Student: The target is the glycine cleavage system H protein from Actinomycetes: MSWPGPPTTKGASVYPNDRKYSPDHEWLKEGAPSRVGITAYAATSLDEAVYVELPQVGAVVTAGVACGEIESVKSVSDLVAPASGTVTAVNDSVVDDPKLATDDPHGEGWLYEIEVTTTDDALMDAPAYESFVAELQ

The starting design is a 92-residue minibinder: QESEAESLRRLKRLFIEQYEEMLEEYPVAPELARETREHIRILQNASLEEQKRNKKKSVELLRRLFKEHREYQERERERERERGGGRGRRRR

A model of the two together, with the target as the first chain:
Amino acid sequence: MSWPGPPTTKGASVYPNDRKYSPDHEWLKEGAPSRVGITAYAATSLDEAVYVELPQVGAVVTAGVACGEIESVKSVSDLVAPASGTVTAVNDSVVDDPKLATDDPHGEGWLYEIEVTTTDDALMDAPAYESFVAELQ
Amino acid sequence: QESEAESLRRLKRLFIEQYEEMLEEYPVAPELARETREHIRILQNASLEEQKRNKKKSVELLRRLFKEHREYQERERERERERGGGRGRRRR
């Protein structure tokens, strides 16, 4: 077994406690504005993003509904909004270099900002999300 | 952790492998298949700088292959539904 790359995460340090996580492997960090990105689990599954299609600034997105796509060489995945609201910004660094979204999914690889009206009922805190992804393996 | 050059070489290999896999996965339309084979040849002979210049094309071509593949799968599901599970309407 190669260390440190076990399929399980290294506990809470992999998934920051300052945000919530959806079953569709996106996170919502509430704030003014709130931010959305993909989780480390999704990033590992994709390996390297080569394209993203983000919702446009001003678009209204609905919790649990696909609002964009993130693509690797091997696959295309929907971006499923973790909250309803209006998109207020997109991360131009990720638009210009989608690799960033999979290299630093919880940090500089955030996808868009949103003015939230409601959140997804299925959002989990970090410990719950860690247990959730552990069951998928 | 990867240098830019290492990342580009890995990405080139991944594109070529995926294009080759798609060409075997379904009957790619002739024009798209020709474009894909030509692009494989271009990438195989490209310097890293040429690969970077072609990255937009590589991604766009891949997206066209994924879109066409999805459409093919939908047509195959529809054909199977009509042939195996569809109810022919009797004119009686």

What is the site like?

Tutor: It combines the target's acidic Asp47, Glu48, Glu53 and Glu71 with Val50, Tyr51, the Ser72–Val76 stretch and Lys99. The binder faces it with helix 1 (mutated positions 7–18) and helix 3 (55–70). All structures and binding effects here are computed, not measured.

Student: Does the Gln18→Met/Lys55→Arg/Phe66→Trp variant bind less well than the starting design?

Tutor: Yes, far less well, by prediction. Gln18 originally packs against the target's Val73 and Phe66 against Val76, while Lys55 has no stable partner. The variant has no reliable placement, so contacts cannot identify the cause.

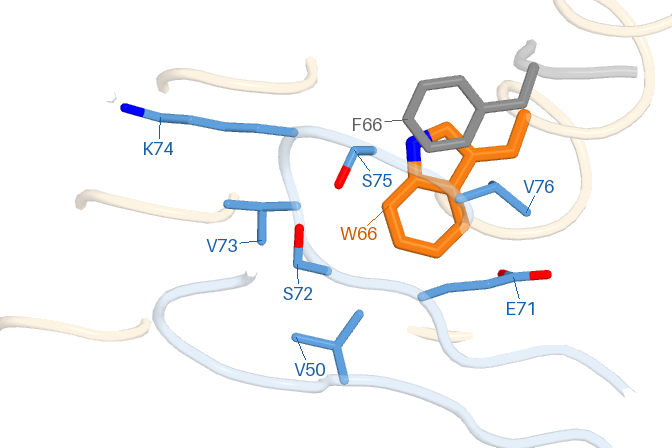
Phe66→Trp near target Val73 and Val76, with the old side chain gray, the new one orange and target residues blue. The close-ups each come from a single predicted structure, whose polar contacts are dashed; a bond that most other predictions lack is treated as absent in the text.

Student: Does Val59→Thr/Arg63→Leu/Phe66→Val weaken or strengthen the association?

Tutor: It is predicted to weaken it greatly, leaving the pose uncertain. Val59 normally rests on the target's Val50 and Tyr51, and Arg63 forms salt bridges with Glu53 and Glu71. Leucine cannot supply that charge, which may contribute.

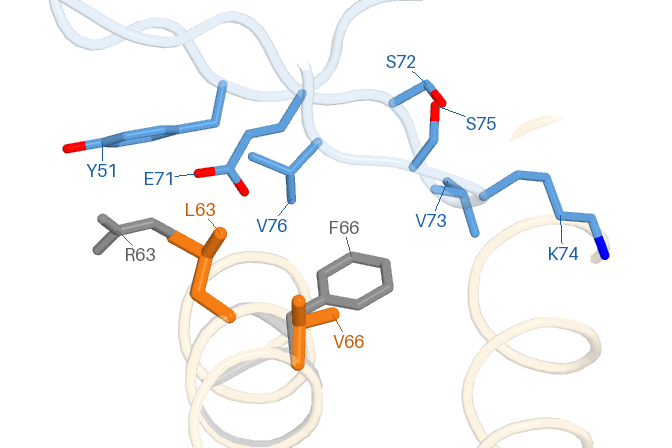
Phe66→Val/Arg63→Leu, overlaid on the earlier pose, near target Tyr51, Glu71 and Val76.

Student: What consequence does Arg10→Glu/Glu17→Gln have?

Tutor: Predicted binding becomes much weaker, with no dependable pose. Glu17 only grazes the target's Lys74, but Arg10 pairs with Asp47 and Glu48, so reversing its charge plausibly turns attraction into repulsion.

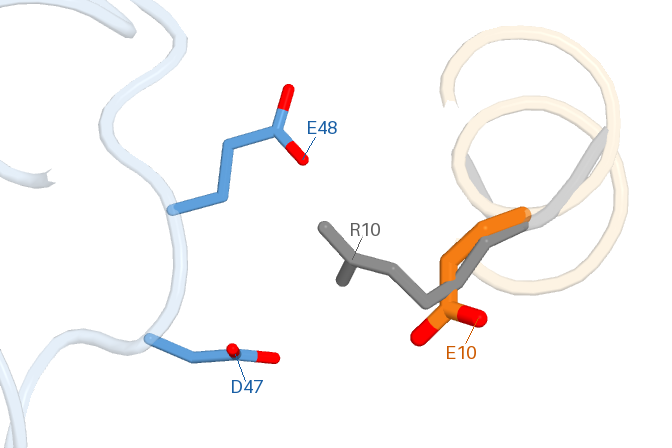
Arg10→Glu, overlaid on the earlier pose, near target Asp47 and Glu48.

Student: Is Lys55→Gln/Arg70→Gln deleterious?

Tutor: Yes, severely in the model, which finds no convincing placement. The contacts don't explain it: Lys55 has no stable partner and Arg70 only brushes the target's Glu69. Losing positive charge near an acidic surface may matter.

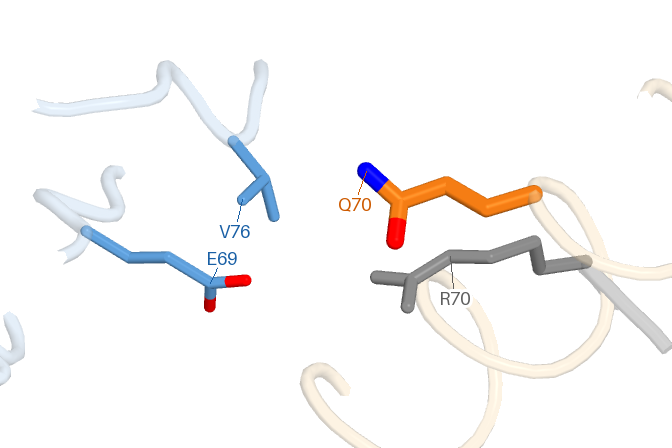
Arg70→Gln near target Glu69 and Val76.

Student: Does Ser7→Arg/Phe66→Arg give the target a stronger partner?

Tutor: Yes, a far stronger predicted partner, now the incumbent. Ser7 scarcely reaches the target; Arg7 forms a salt bridge with Glu48 and lies against Lys99 despite their like charges. Arg66 keeps phenylalanine's packing on Val76, adding a salt bridge to Glu71 and hydrogen bonds to the Ser72 and Val73 backbone. The binder's Arg10 loses Glu48, while Leu11 and Leu14 gain packing. Both arginines suit an acidic site, but their contributions cannot be separated.

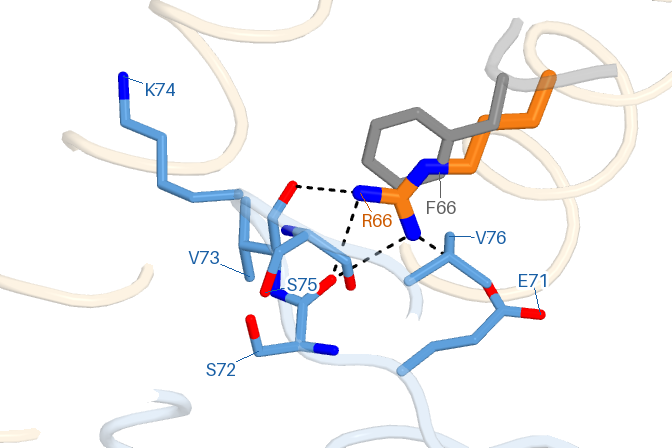
Phe66→Arg near target Glu71, Ser72, Val73 and Val76.

Student: Is Arg10→Ser/Val59→Thr an upgrade or a downgrade?

Tutor: A large predicted downgrade, without a trustworthy pose. Serine cannot replace Arg10's salt bridge to the target's Asp47, and threonine puts a hydroxyl where Val59 meets nonpolar Val50. Either could hurt.

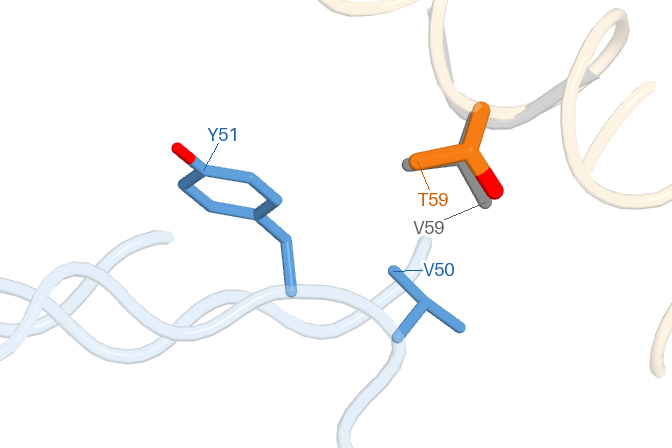
Val59→Thr, overlaid on the earlier pose, near target Val50 and Tyr51.

Student: Does Arg7→Gln/Leu11→Ala/Arg66→Tyr bind less well than the incumbent?

Tutor: Yes, far less well in the model, and its placement is unresolved. It removes the charges pairing with the target's Glu48 and Glu71, and shortens the leucine lying against Glu48.

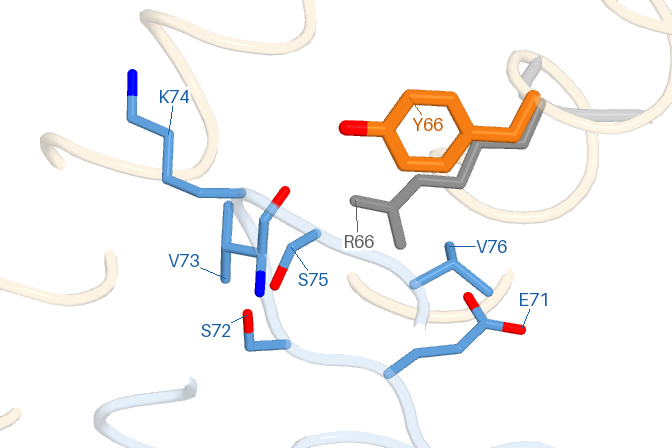
Arg66→Tyr, overlaid on the earlier pose, near target Glu71 and Val76.

Student: Does Phe15→Leu/Gln18→Arg weaken or strengthen the association?

Tutor: It strengthens the predicted association and becomes the incumbent. Both positions pack against the target's Val73 before and after, while the binder's Leu11 and Leu14 loosen. Contacts don't explain the gain, though extra positive charge may help.

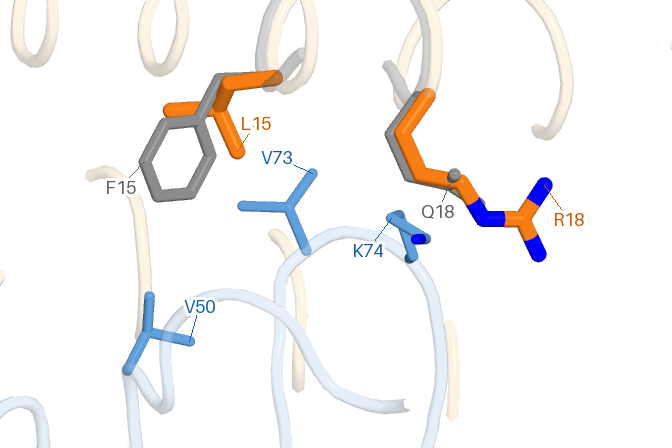
Phe15→Leu/Gln18→Arg near target Val50, Val73 and Lys74.

Student: What does Leu11→Glu/Leu14→Gln do to binding?

Tutor: Predicted binding becomes weaker. Both leucines touch the target only lightly. Gln14 gains a hydrogen bond to Asp47, but Glu11 sits close to Glu48, and that repulsion may outweigh it.

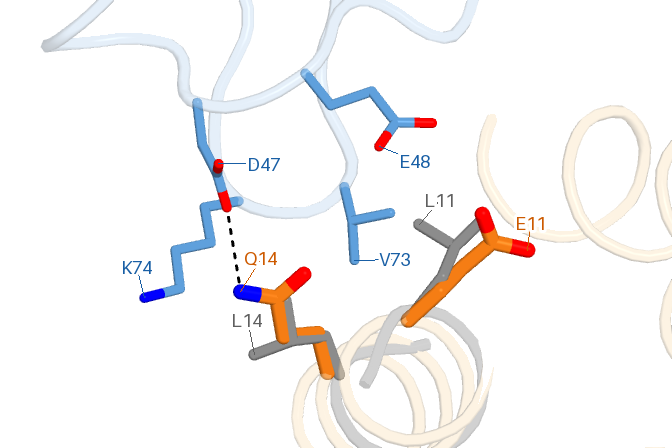
Leu11→Glu/Leu14→Gln near target Asp47, Glu48 and Val73.

Student: Is Leu11→Pro/Leu14→Ile/Arg18→Lys deleterious?

Tutor: Yes, strongly so by prediction. Ile14 gains packing on the target's Val73 and Lys18 retains it, but Pro11 makes no lasting contact and the binder's Arg7 loses Glu48. Proline may distort helix 1.

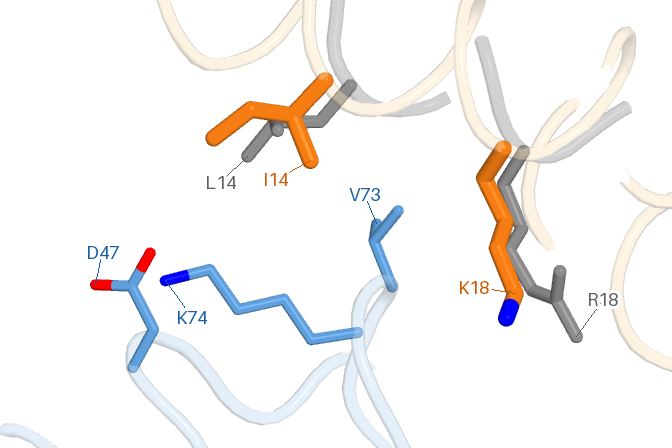
Leu14→Ile/Arg18→Lys near target Asp47, Val73 and Lys74.

Student: Does Leu11→Ser/Arg18→His make a stronger partner?

Tutor: No, a much weaker predicted one. Ser11 loses leucine's light contacts, and His18 only skims the target's Val73, where arginine packs. Shorter side chains may leave this patch poorly covered.

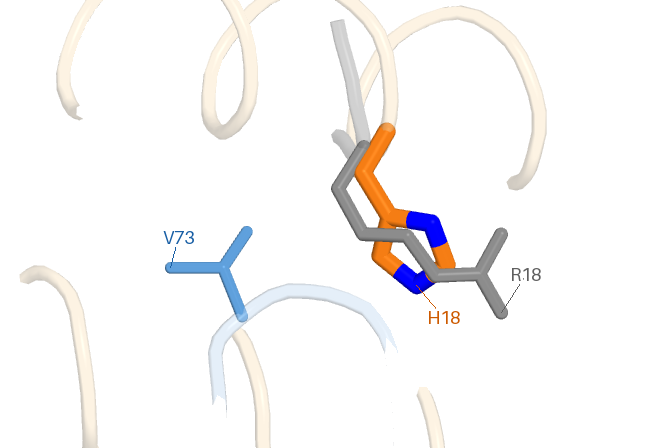
Arg18→His near target Val73.

Student: Is Leu11→Tyr/Arg18→Phe an upgrade or a downgrade?

Tutor: A steep predicted downgrade. Tyr11 gains packing on the target's Val50 and Val73, but Phe18 hardly reaches Val73. The binder's Arg7 also stops packing on Glu48, and Val59 on Tyr51. The rings may shift the fit, and a positive charge is gone.

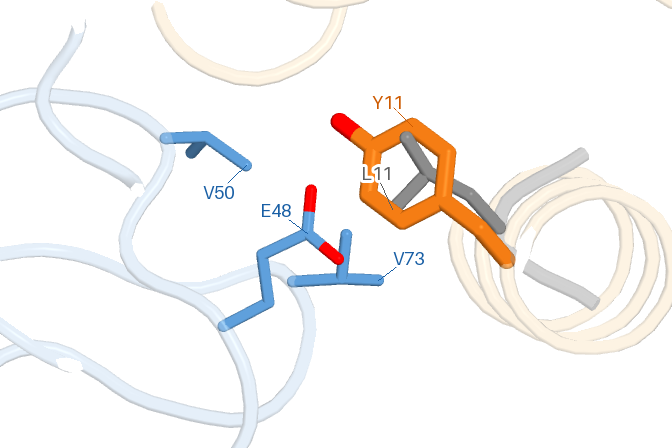
Leu11→Tyr near target Glu48, Val50 and Val73.

Student: Does Arg7→His/Arg63→Ile bind less well?

Tutor: Yes, less well by prediction. His7 trades the salt bridge to the target's Glu48 for a hydrogen bond; Ile63 keeps Tyr51 but loses Glu71. The binder's Lys55 picks up a salt bridge to Glu48, apparently too little compensation.

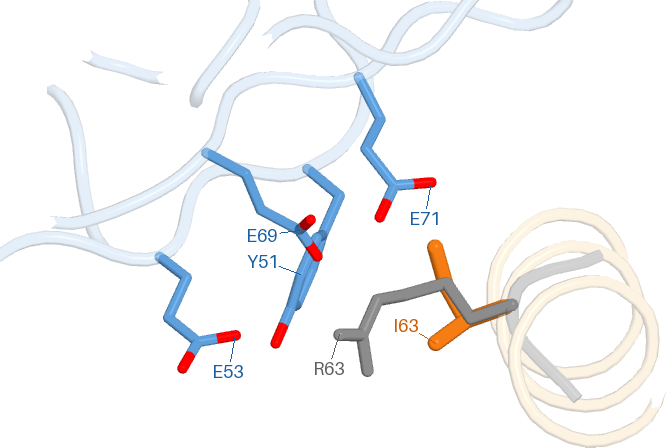
Arg63→Ile near target Tyr51, Glu53 and Glu71.

Student: Does Arg10→His/Leu62→Phe weaken or strengthen the association?

Tutor: It sharply weakens the modeled association, and no clear pose emerges. Mostly neutral histidine is a poor substitute for arginine beside the target's Asp47. Phenylalanine might also crowd Ser72 and Val73, which Leu62 just brushes.

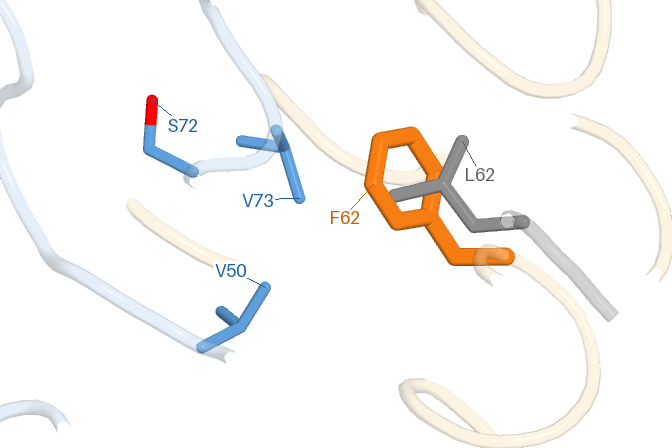
Leu62→Phe near target Val50, Ser72 and Val73.

Student: What consequence does Leu11→Met/Leu15→Phe/Lys55→Phe have?

Tutor: Predicted binding becomes stronger, making this the incumbent. Met11 firms up a light contact with the target's Glu48, the restored Phe15 stays on Val73, and Phe55 packs against Val50, whereas lysine only grazes Asp97. The binder's Arg10 regains Glu48, though Val59 loses Tyr51. Added nonpolar packing may outweigh the lost charge, but no mutation is isolated.

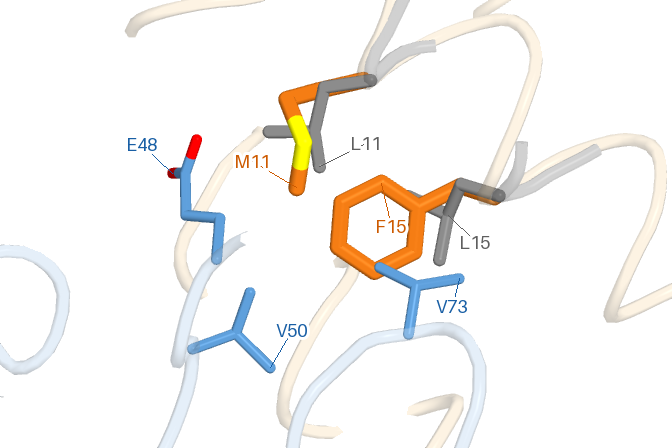
Leu11→Met/Leu15→Phe near target Glu48, Val50 and Val73.

Student: Is Arg7→Gln/Arg63→His deleterious?

Tutor: Yes, heavily in the model. Gln7 lets go of the target's Glu48 and Lys99. His63 keeps Tyr51 but exchanges the Glu71 salt bridge for a hydrogen bond. A new bridge from the binder's Arg70 to Glu69 apparently cannot compensate.

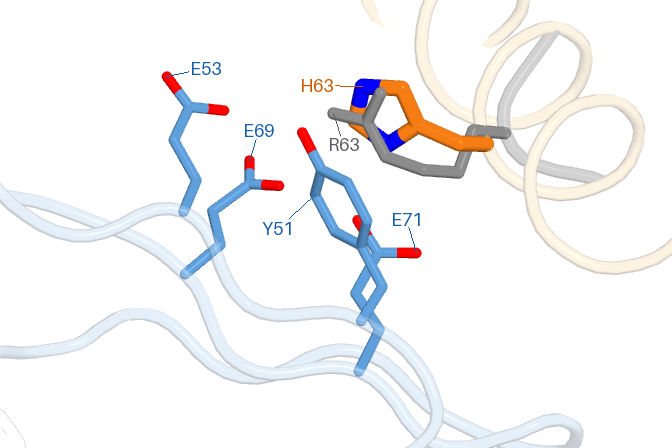
Arg63→His near target Tyr51, Glu53 and Glu71.

Student: Does Arg7→Gln/Phe15→His give the target a stronger partner?

Tutor: No, a far weaker predicted one, with no credible pose. It removes the charge facing the target's Glu48 and puts a polar ring where Phe15 covers Val73. Both are plausible costs.

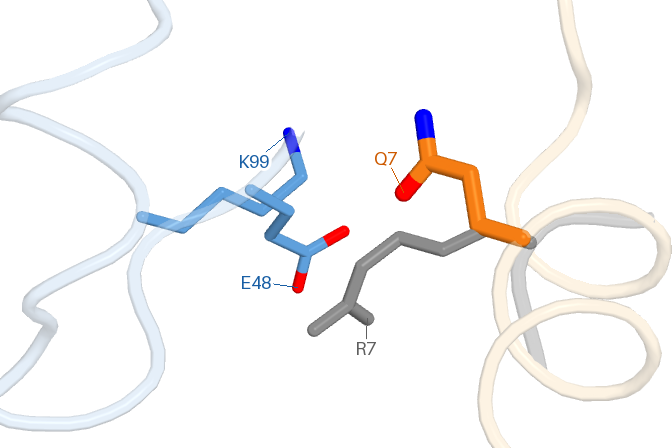
Arg7→Gln, overlaid on the earlier pose, near target Glu48 and Lys99.

Student: Which design comes out best?

Tutor: The one carrying Ser7→Arg/Leu11→Met/Gln18→Arg/Lys55→Phe/Phe66→Arg, predicted to bind far better than the start, with a confidently modeled interface: QESEAERLRRMKRLFIERYEEMLEEYPVAPELARETREHIRILQNASLEEQKRNFKKSVELLRRLRKEHREYQERERERERERGGGRGRRRR

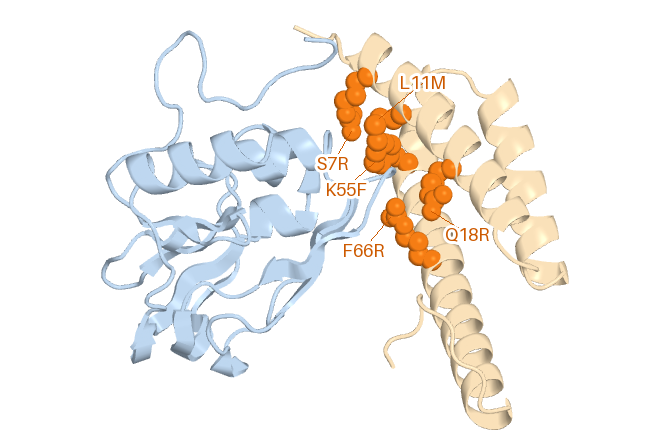
The final complex, with the target pale blue, the binder pale orange and side chains that differ from the start as orange spheres.

Student: What does this target want from a binder?

Tutor: The predictions favor positive charges around a nonpolar center. Binder arginines at 7 and 10 meet the target's Asp47–Glu48 pair. Those at 63 and 66 meet Glu71 while packing on Tyr51 and Val76, respectively, and Arg66 also hydrogen-bonds to the loop backbone.

The target's Val73 is covered by the binder's Leu14, Leu62, phenylalanine or leucine at 15, and a long Arg18. The binder's Phe55 and Val59 cover Val50, and its Met11 lies against Glu48.

Since mutations come in groups, individual preferences remain inferences. Still, the predictions disfavor replacing those arginines, placing acids at 10 or 11, putting proline or small residues at 11, and making the side chains at 15 or 59 polar.